# Substitutions in a nanobody directed at a Nocardia ParB C-terminal domain protein

The site on this target, a centromere-binding protein ParB C-terminal domain-containing protein from Nocardia, posed a mixed chemical problem. Its helical surface set alanines and a leucine among arginines and a glutamate, with loops on either side. A binder had to cover the nonpolar patches while accommodating the charges beside them.

Target sequence: MGDRAERGARRPKRPADSTDILLSLPTELSERLESVIAYTYPHTGVKTKQQFIRAAILRACAEHEARFNDGDRWPAVPKPKGT

Starting nanobody (VHH, 121 residues): DVQLQESGGGSVQAGGSLTLSCTASGLIFILIRGGWYRQAPGKERELIATIISDDIIAYKDSVQGRFIITRDNTGDNTKSTVTLQMNRLKPEDTAVYYCNTYSYNSVEETWGQGTRVTVSS

In silico complex, binder last:
Amino acid sequence: MGDRAERGARRPKRPADSTDILLSLPTELSERLESVIAYTYPHTGVKTKQQFIRAAILRACAEHEARFNDGDRWPAVPKPKGT
Amino acid sequence: DVQLQESGGGSVQAGGSLTLSCTASGLIFILIRGGWYRQAPGKERELIATIISDDIIAYKDSVQGRFIITRDNTGDNTKSTVTLQMNRLKPEDTAVYYCNTYSYNSVEETWGQGTRVTVSS
């Protein structure tokens, strides 16, 4: 009846429109990343690992889309069964 | 936030040329990518050109060979610019043209206000 609406009315929690990813890096790569950020920041304005990694992922996705899908994004991958 | 400004739209007869420009604060078009979309009345917005580097560029078939996307890599690190040279324009190129990029400071895309291009027979 109105069960789902009542539970939906338990907002005001709005889910964040982001997800967290846990990433382990080899120590040498992590140190390299910190150095690149520090020395390129005056040119790029990118100050944090999070900013750098977001930009890198966005660029990599765009590059694959350009090379393999004429610049278009692919459809979302269907969610696995068993939600 | 990234601010995007398109310019260069206008009216032209078929066979003519126009150059669109989009300027963003910072090096966003170098760090991520530059892209141009268009939307004709009653149609879906479509990606027509994208540039990731001078060697990685993609065009929609309908504009391939007529449109040229370039990116300005000046030594000034306060701005970046992408340019769309549109040649041999056809009436079906009539649309509002938008530049677009992603923000590394948020999860949302950033769009310009658009610049209108009208191509008459």

Residues are numbered sequentially along each chain, without an antibody numbering scheme. All structures were computed, and each effect came from comparing predicted interfaces, with nothing measured. Each step was built on the baseline, the best design up to that point, and judged against it. Substituted residues always belong to the nanobody.

## Step 1: I32M and Y104H

Together, I32M and Y104H gave a poorer predicted binder. Ile32 in CDR1 had rested on the target's Ala55 and Leu58. Tyr104 in CDR3 had covered the target's Val46, Gln51 and Ala55, with a backbone hydrogen bond to Arg54. The variant had no reliable pose, so its contacts were unknown, and the starting design remained the baseline.

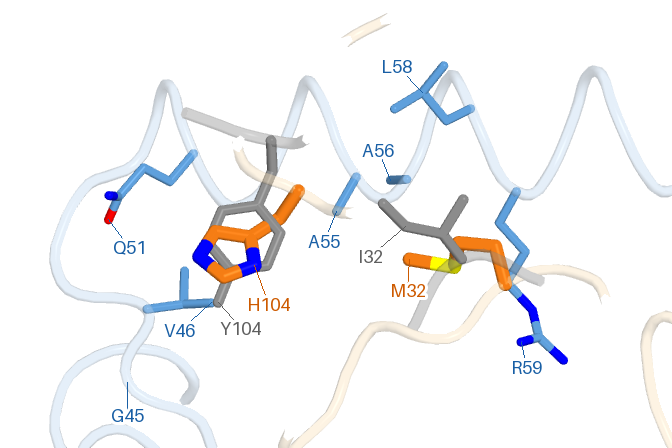
I32M and Y104H near the target's Val46, Gln51, Ala55 and Leu58, with old side chains in gray, new ones in orange and target residues in blue. Only one of the repeated predictions is pictured each time, with dashes for its possible hydrogen bonds; the text follows the consensus of the predictions, so the two can differ.

## Step 2: R33Q and S53K

With R33Q and S53K, the nanobody was less likely to bind, by the model. Arg33 in CDR1 had lain against the target's Ala62, while Ser53 in CDR2 had grazed its Arg59. A lysine there may have been repelled by that arginine, but the complex was too uncertain to show this. The pair was dropped.

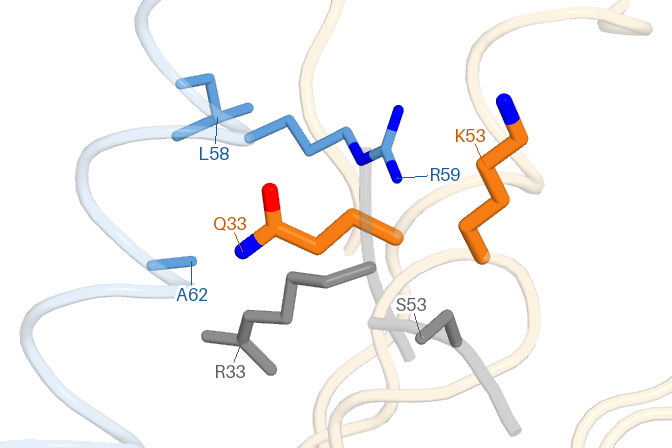
R33Q and S53K with the target's Leu58, Arg59 and Ala62.

## Step 3: L31F and I32L

Combining L31F with I32L made a poorer predicted binder, which was not kept. Leu31 in CDR1 had contacted the target's Thr44, beside Ile32 on the Ala55 and Leu58 patch. Both replacements were hydrophobic, suggesting that shape mattered, although no dependable pose emerged.

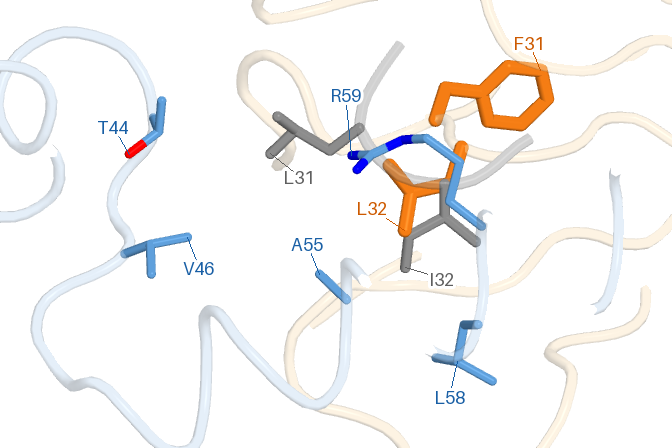
L31F and I32L with the target's Thr44, Ala55 and Leu58.

## Step 4: L31F and R33N

The model rated the L31F and R33N variant less likely to bind, and the baseline stood. Phenylalanine added bulk where leucine had met the target's Thr44, and asparagine lacked the long side chain that had reached its Ala62. Without a trustworthy pose, neither could be singled out.

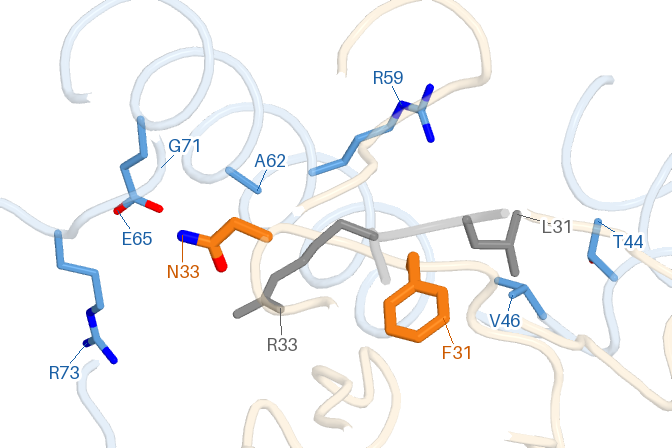
L31F and R33N laid onto the earlier design's pose, near the target's Thr44 and Ala62.

## Step 5: I32L and I52M

I32L with I52M also yielded a poorer predicted binder and was discarded. Ile52 in CDR2 had sat against the target's Arg59, Ala62 and Glu63, with a backbone hydrogen bond to Arg59. Both substitutions removed β-branching, the fork next to the backbone that restricts side-chain motion. This may have loosened the fit, but the model could not place the variant securely.

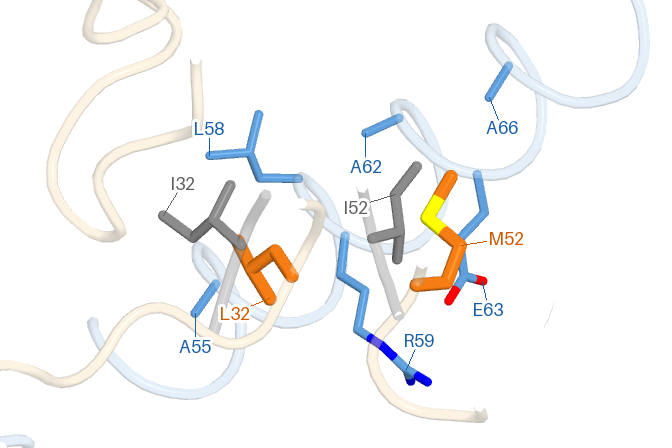
I32L and I52M with the target's Ala55, Leu58, Arg59, Ala62 and Glu63.

## Step 6: L27I and R33S

A design carrying L27I and R33S was less likely to bind, by the model, and was set aside. Leu27 in CDR1 had only brushed the target's His43 and Thr44. Serine at 33 offered little to replace arginine's contact with the target's Ala62, though the pose was unresolved.

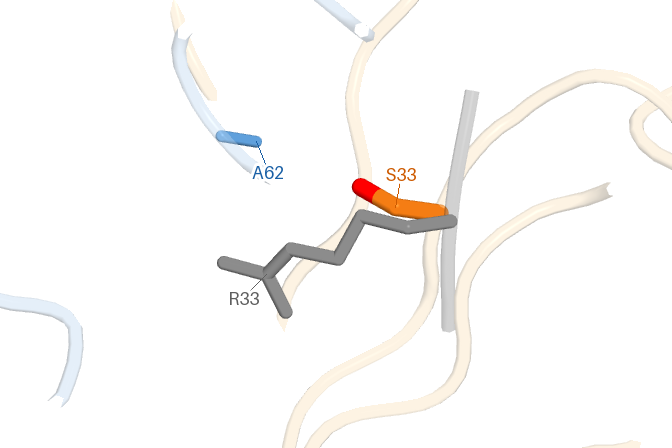
R33S beside the target's Ala62.

## Step 7: I52Y and Y104I

Introducing I52Y and Y104I produced a poorer predicted binder, leaving the baseline unchanged. A large ring replaced the isoleucine facing the target's Arg59, Ala62 and Glu63, while the ring over its Val46, Gln51 and Ala55 was removed. Crowding at 52 was plausible, but there was no credible complex to inspect.

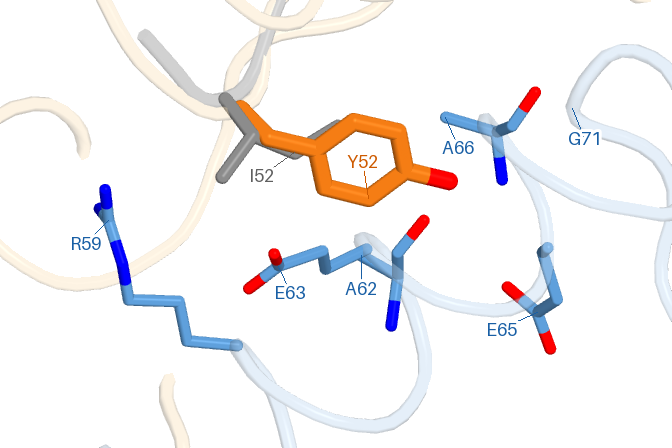
I52Y laid onto the earlier design's pose, near the target's Arg59, Ala62 and Glu63.

## Step 8: L27I and I56A

L27I and I56A left the nanobody less likely to bind in the model and were not retained. Ile56 in CDR2 had leaned on the target's Glu63 and Arg67, whose side chains offer nonpolar carbons below their charged tips. Alanine was probably too short to do the same. The uncertain pose left the role of position 27 open.

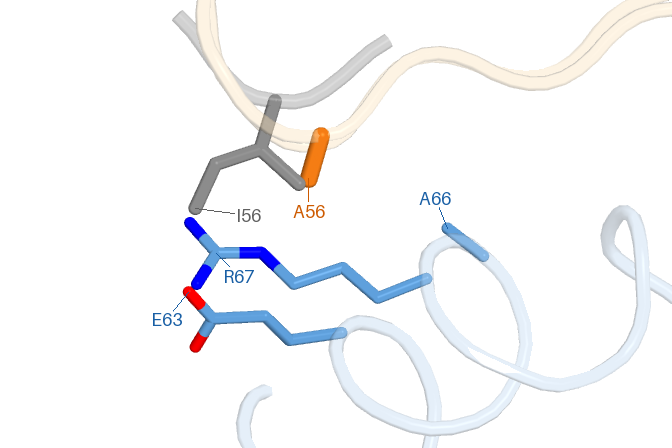
I56A with the target's Glu63, Ala66 and Arg67.

## Step 9: R33G and S106N

The result of R33G and S106N was a poorer predicted binder, again without a settled pose. Glycine removed the side chain that had touched the target's Ala62 and may have made CDR1 more flexible. Ser106 in CDR3 had made only marginal contact with the target's Arg54. Neither substitution was kept.

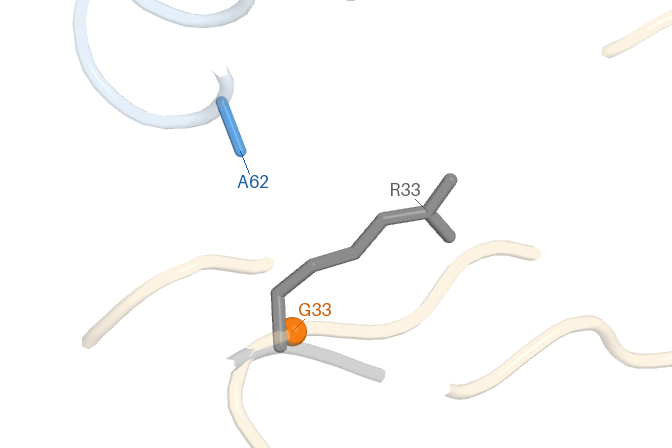
R33G beside the target's Ala62.

## Step 10: R33L and I56D

By the model, R33L with I56D was less likely to bind, so the starting design stayed in place. Leucine removed the charge from the residue facing the target's Ala62. Aspartate put a negative charge where isoleucine had contacted the target's Glu63 and Arg67, possibly repelling the glutamate. No firm pose was available to check this.

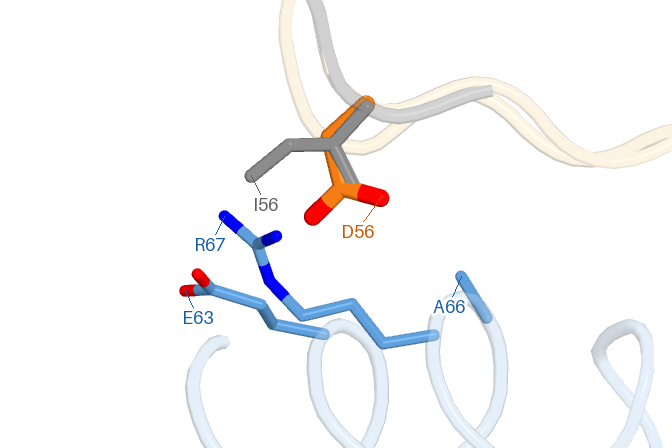
I56D laid onto the earlier design's pose, near the target's Glu63, Ala66 and Arg67.

## Step 11: I52V and Y104V

I52V and Y104V gave a better predicted binder, which became the baseline. Val52 preserved isoleucine's contacts with the target's Arg59, Ala62 and Glu63, including the backbone hydrogen bond. Val104 still touched the target's Gln51 and Ala55, but lost the contact with Val46 and the backbone bond to Arg54. Elsewhere, the nanobody's Val107 gained contact with Arg54, while its framework Asn77 lost its hydrogen bond and packing with the target's His43.

The smaller side chains may have let the loops settle better against the helix. However, the contacts did not clearly explain the gain, and neither valine was tested alone.

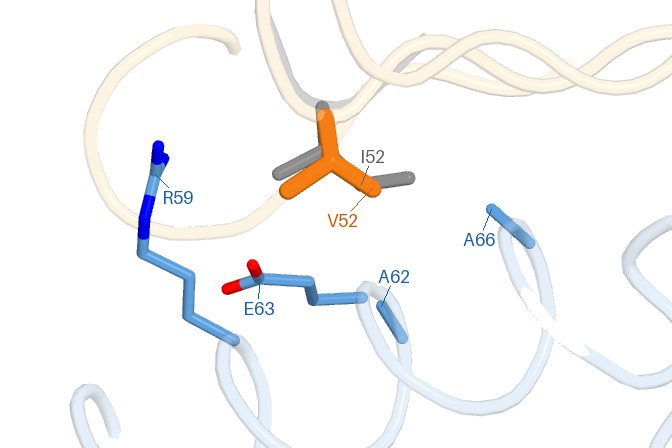
I52V with the target's Arg59, Ala62, Glu63 and Ala66.

## Step 12: I32T and Y102R

Adding I32T and Y102R made the design far less likely to bind, by the model, and both were rejected. Threonine brought a hydroxyl to the target's nonpolar Ala55 and Leu58. Tyr102 in CDR3 had contacted Leu58 and hydrogen-bonded to the target's Arg73, which an arginine might instead repel. These remained inferences, as the variant had no convincing pose.

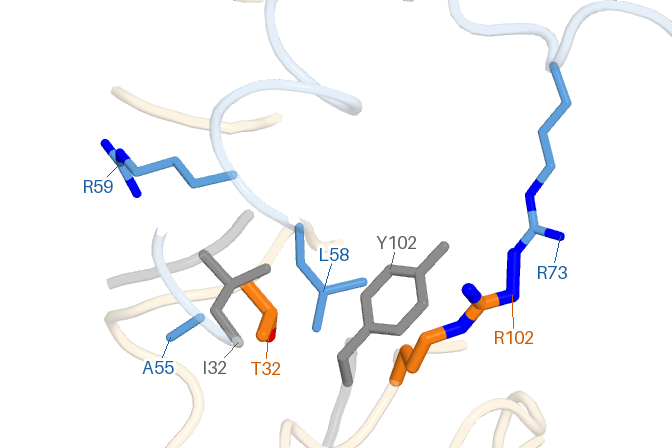
I32T and Y102R with the target's Ala55, Leu58, Arg59 and Arg73.

## Step 13: I32F and N105R

A much poorer predicted binder resulted from I32F and N105R, and the baseline held. In it, Asn105 in CDR3 hydrogen-bonded to the target's Gln51 and, through the backbone, to Arg54. Arginine there risked charge repulsion, while phenylalanine may have fitted Ala55 and Leu58 less well than isoleucine. The model found no reliable arrangement.

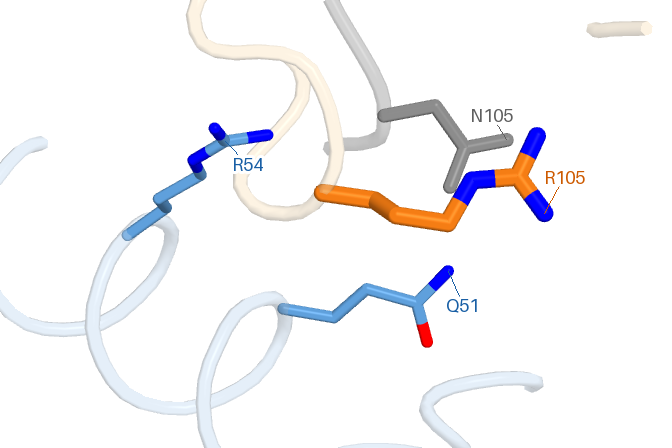
N105R laid onto the earlier design's pose, near the target's Gln51 and Arg54.

## Step 14: I28F and Y102Q

With I28F and Y102Q, the nanobody was more likely to bind, by the model, and both were carried forward. Ile28 in CDR1 had made no consistent target contact, whereas Phe28 spread across the target's Pro42, His43, Thr44 and Gly45. Gln102 kept the contact with Leu58 but gave up tyrosine's hydrogen bond to Arg73. The nanobody's Asn77 and Asn105 also gained hydrogen bonds to the target backbone, at His43 and Thr44 respectively.

A flat ring suits proline and exposed backbone, and it may have anchored this edge of the interface. Its contribution was not separated from that of Y102Q.

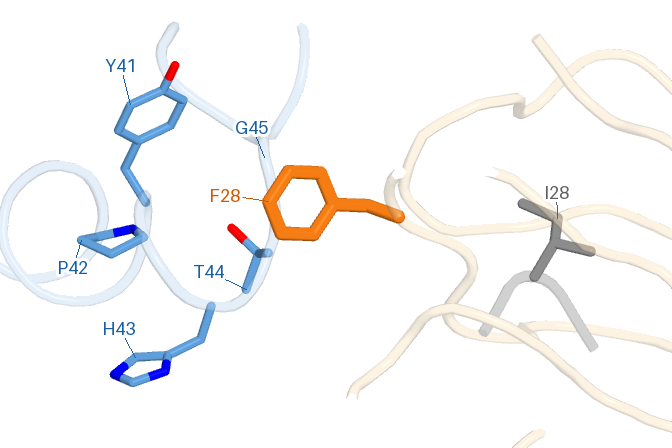
I28F near the target's Pro42, His43, Thr44 and Gly45, with the old binder laid onto the new pose.

## Step 15: T50V and S53D

T50V and S53D together made a better predicted binder and entered the baseline. Val50 in CDR2, like threonine before it, only skimmed the target's Ala66 and Gly71. Ser53 had no persistent contact in the preceding baseline, but Asp53 lay against the target's Arg59 and formed a salt bridge with it. Charge pairing was a plausible explanation, consistent with the opposite outcome for lysine in step 2, although both came with a second substitution.

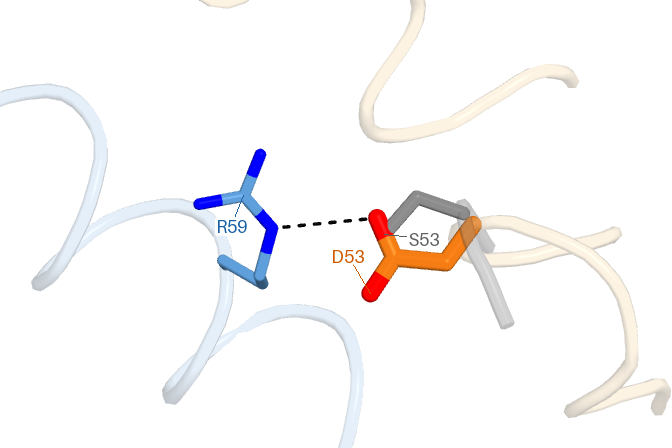
S53D beside the target's Arg59.

## Step 16: F28L and V52N

The model judged the design with F28L and V52N far less likely to bind, and it was not adopted. Leu28 lost the target's Pro42 and only grazed His43, Thr44 and Gly45. Asn52 kept contact with the target's Ala62 and hydrogen-bonded to its backbone, but lost valine's contact with Glu63. The new bond apparently did not offset the reduced packing at the two positions.

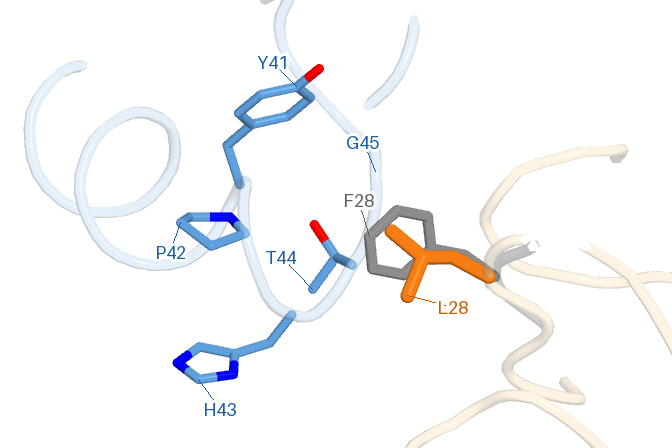
F28L with the target's Pro42, His43, Thr44 and Gly45.

## Step 17: R33V and I56Y

R33V paired with I56Y gave a poorer predicted binder and was not kept. Val33 touched the target's Leu58 instead of Ala62. Tyr56 retained isoleucine's contacts with the target's Glu63 and Arg67 and added a hydrogen bond to Glu63. The contacts offered no clear reason for the decline.

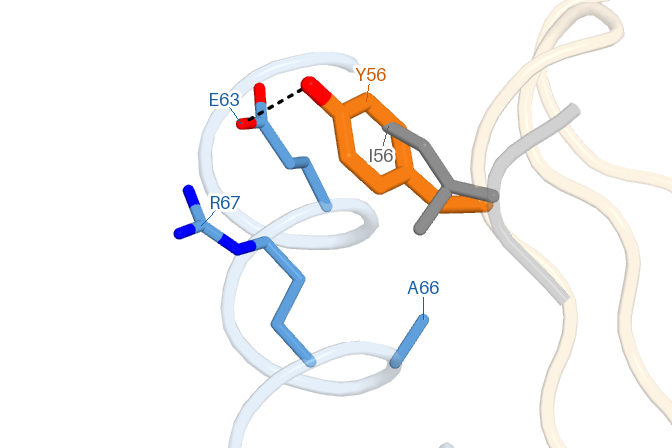
I56Y with the target's Glu63, Ala66 and Arg67.

## The final design

The best design was the baseline from step 15, carrying I28F, T50V, I52V, S53D, Y102Q and Y104V. It was a far better predicted binder than the starting nanobody, and its interface was modelled with confidence.

Final sequence: DVQLQESGGGSVQAGGSLTLSCTASGLFFILIRGGWYRQAPGKERELIAVIVDDDIIAYKDSVQGRFIITRDNTGDNTKSTVTLQMNRLKPEDTAVYYCNTQSVNSVEETWGQGTRVTVSS

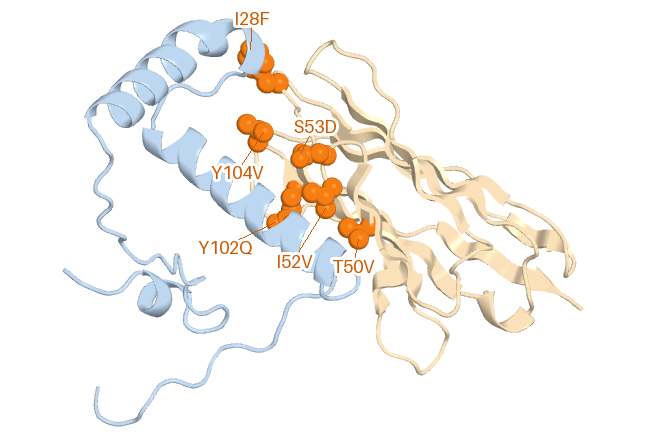
The whole final complex, with the target in pale blue, the binder in pale orange and side chains that differ from the start as orange spheres.

## What the predictions favored at this site

The predictions favored compact hydrophobic side chains along the target's helix. The nanobody's Ile32 covered Ala55, Leu58 and Arg59, its Val52 met Ala62 and Glu63, and its Ile56 met Glu63 and Arg67. From CDR3, Val104 rested on Ala55, Gln102 on Leu58, and Val107 on Arg54 and Leu58.

Around this core, the favored design placed an aromatic ring at 28 over the target's Pro42 to Gly45, with Asn77 and Asn105 bonding to the nearby target backbone. The nanobody's Asp53 and Glu109 formed salt bridges with the target's Arg59 and Arg73, while framework Leu47 and Ala58 contacted the region from Ala66 to Asp72.

Every variant that replaced the nanobody's Ile32, Arg33 or Ile56 was a poorer predicted binder. The predictions also disfavored designs with methionine, tyrosine or asparagine at 52, or with new positive charges at 53, 102 or 105, near the target's arginines. Because all substitutions were made in pairs, these preferences were inferred from combinations and not established for single residues.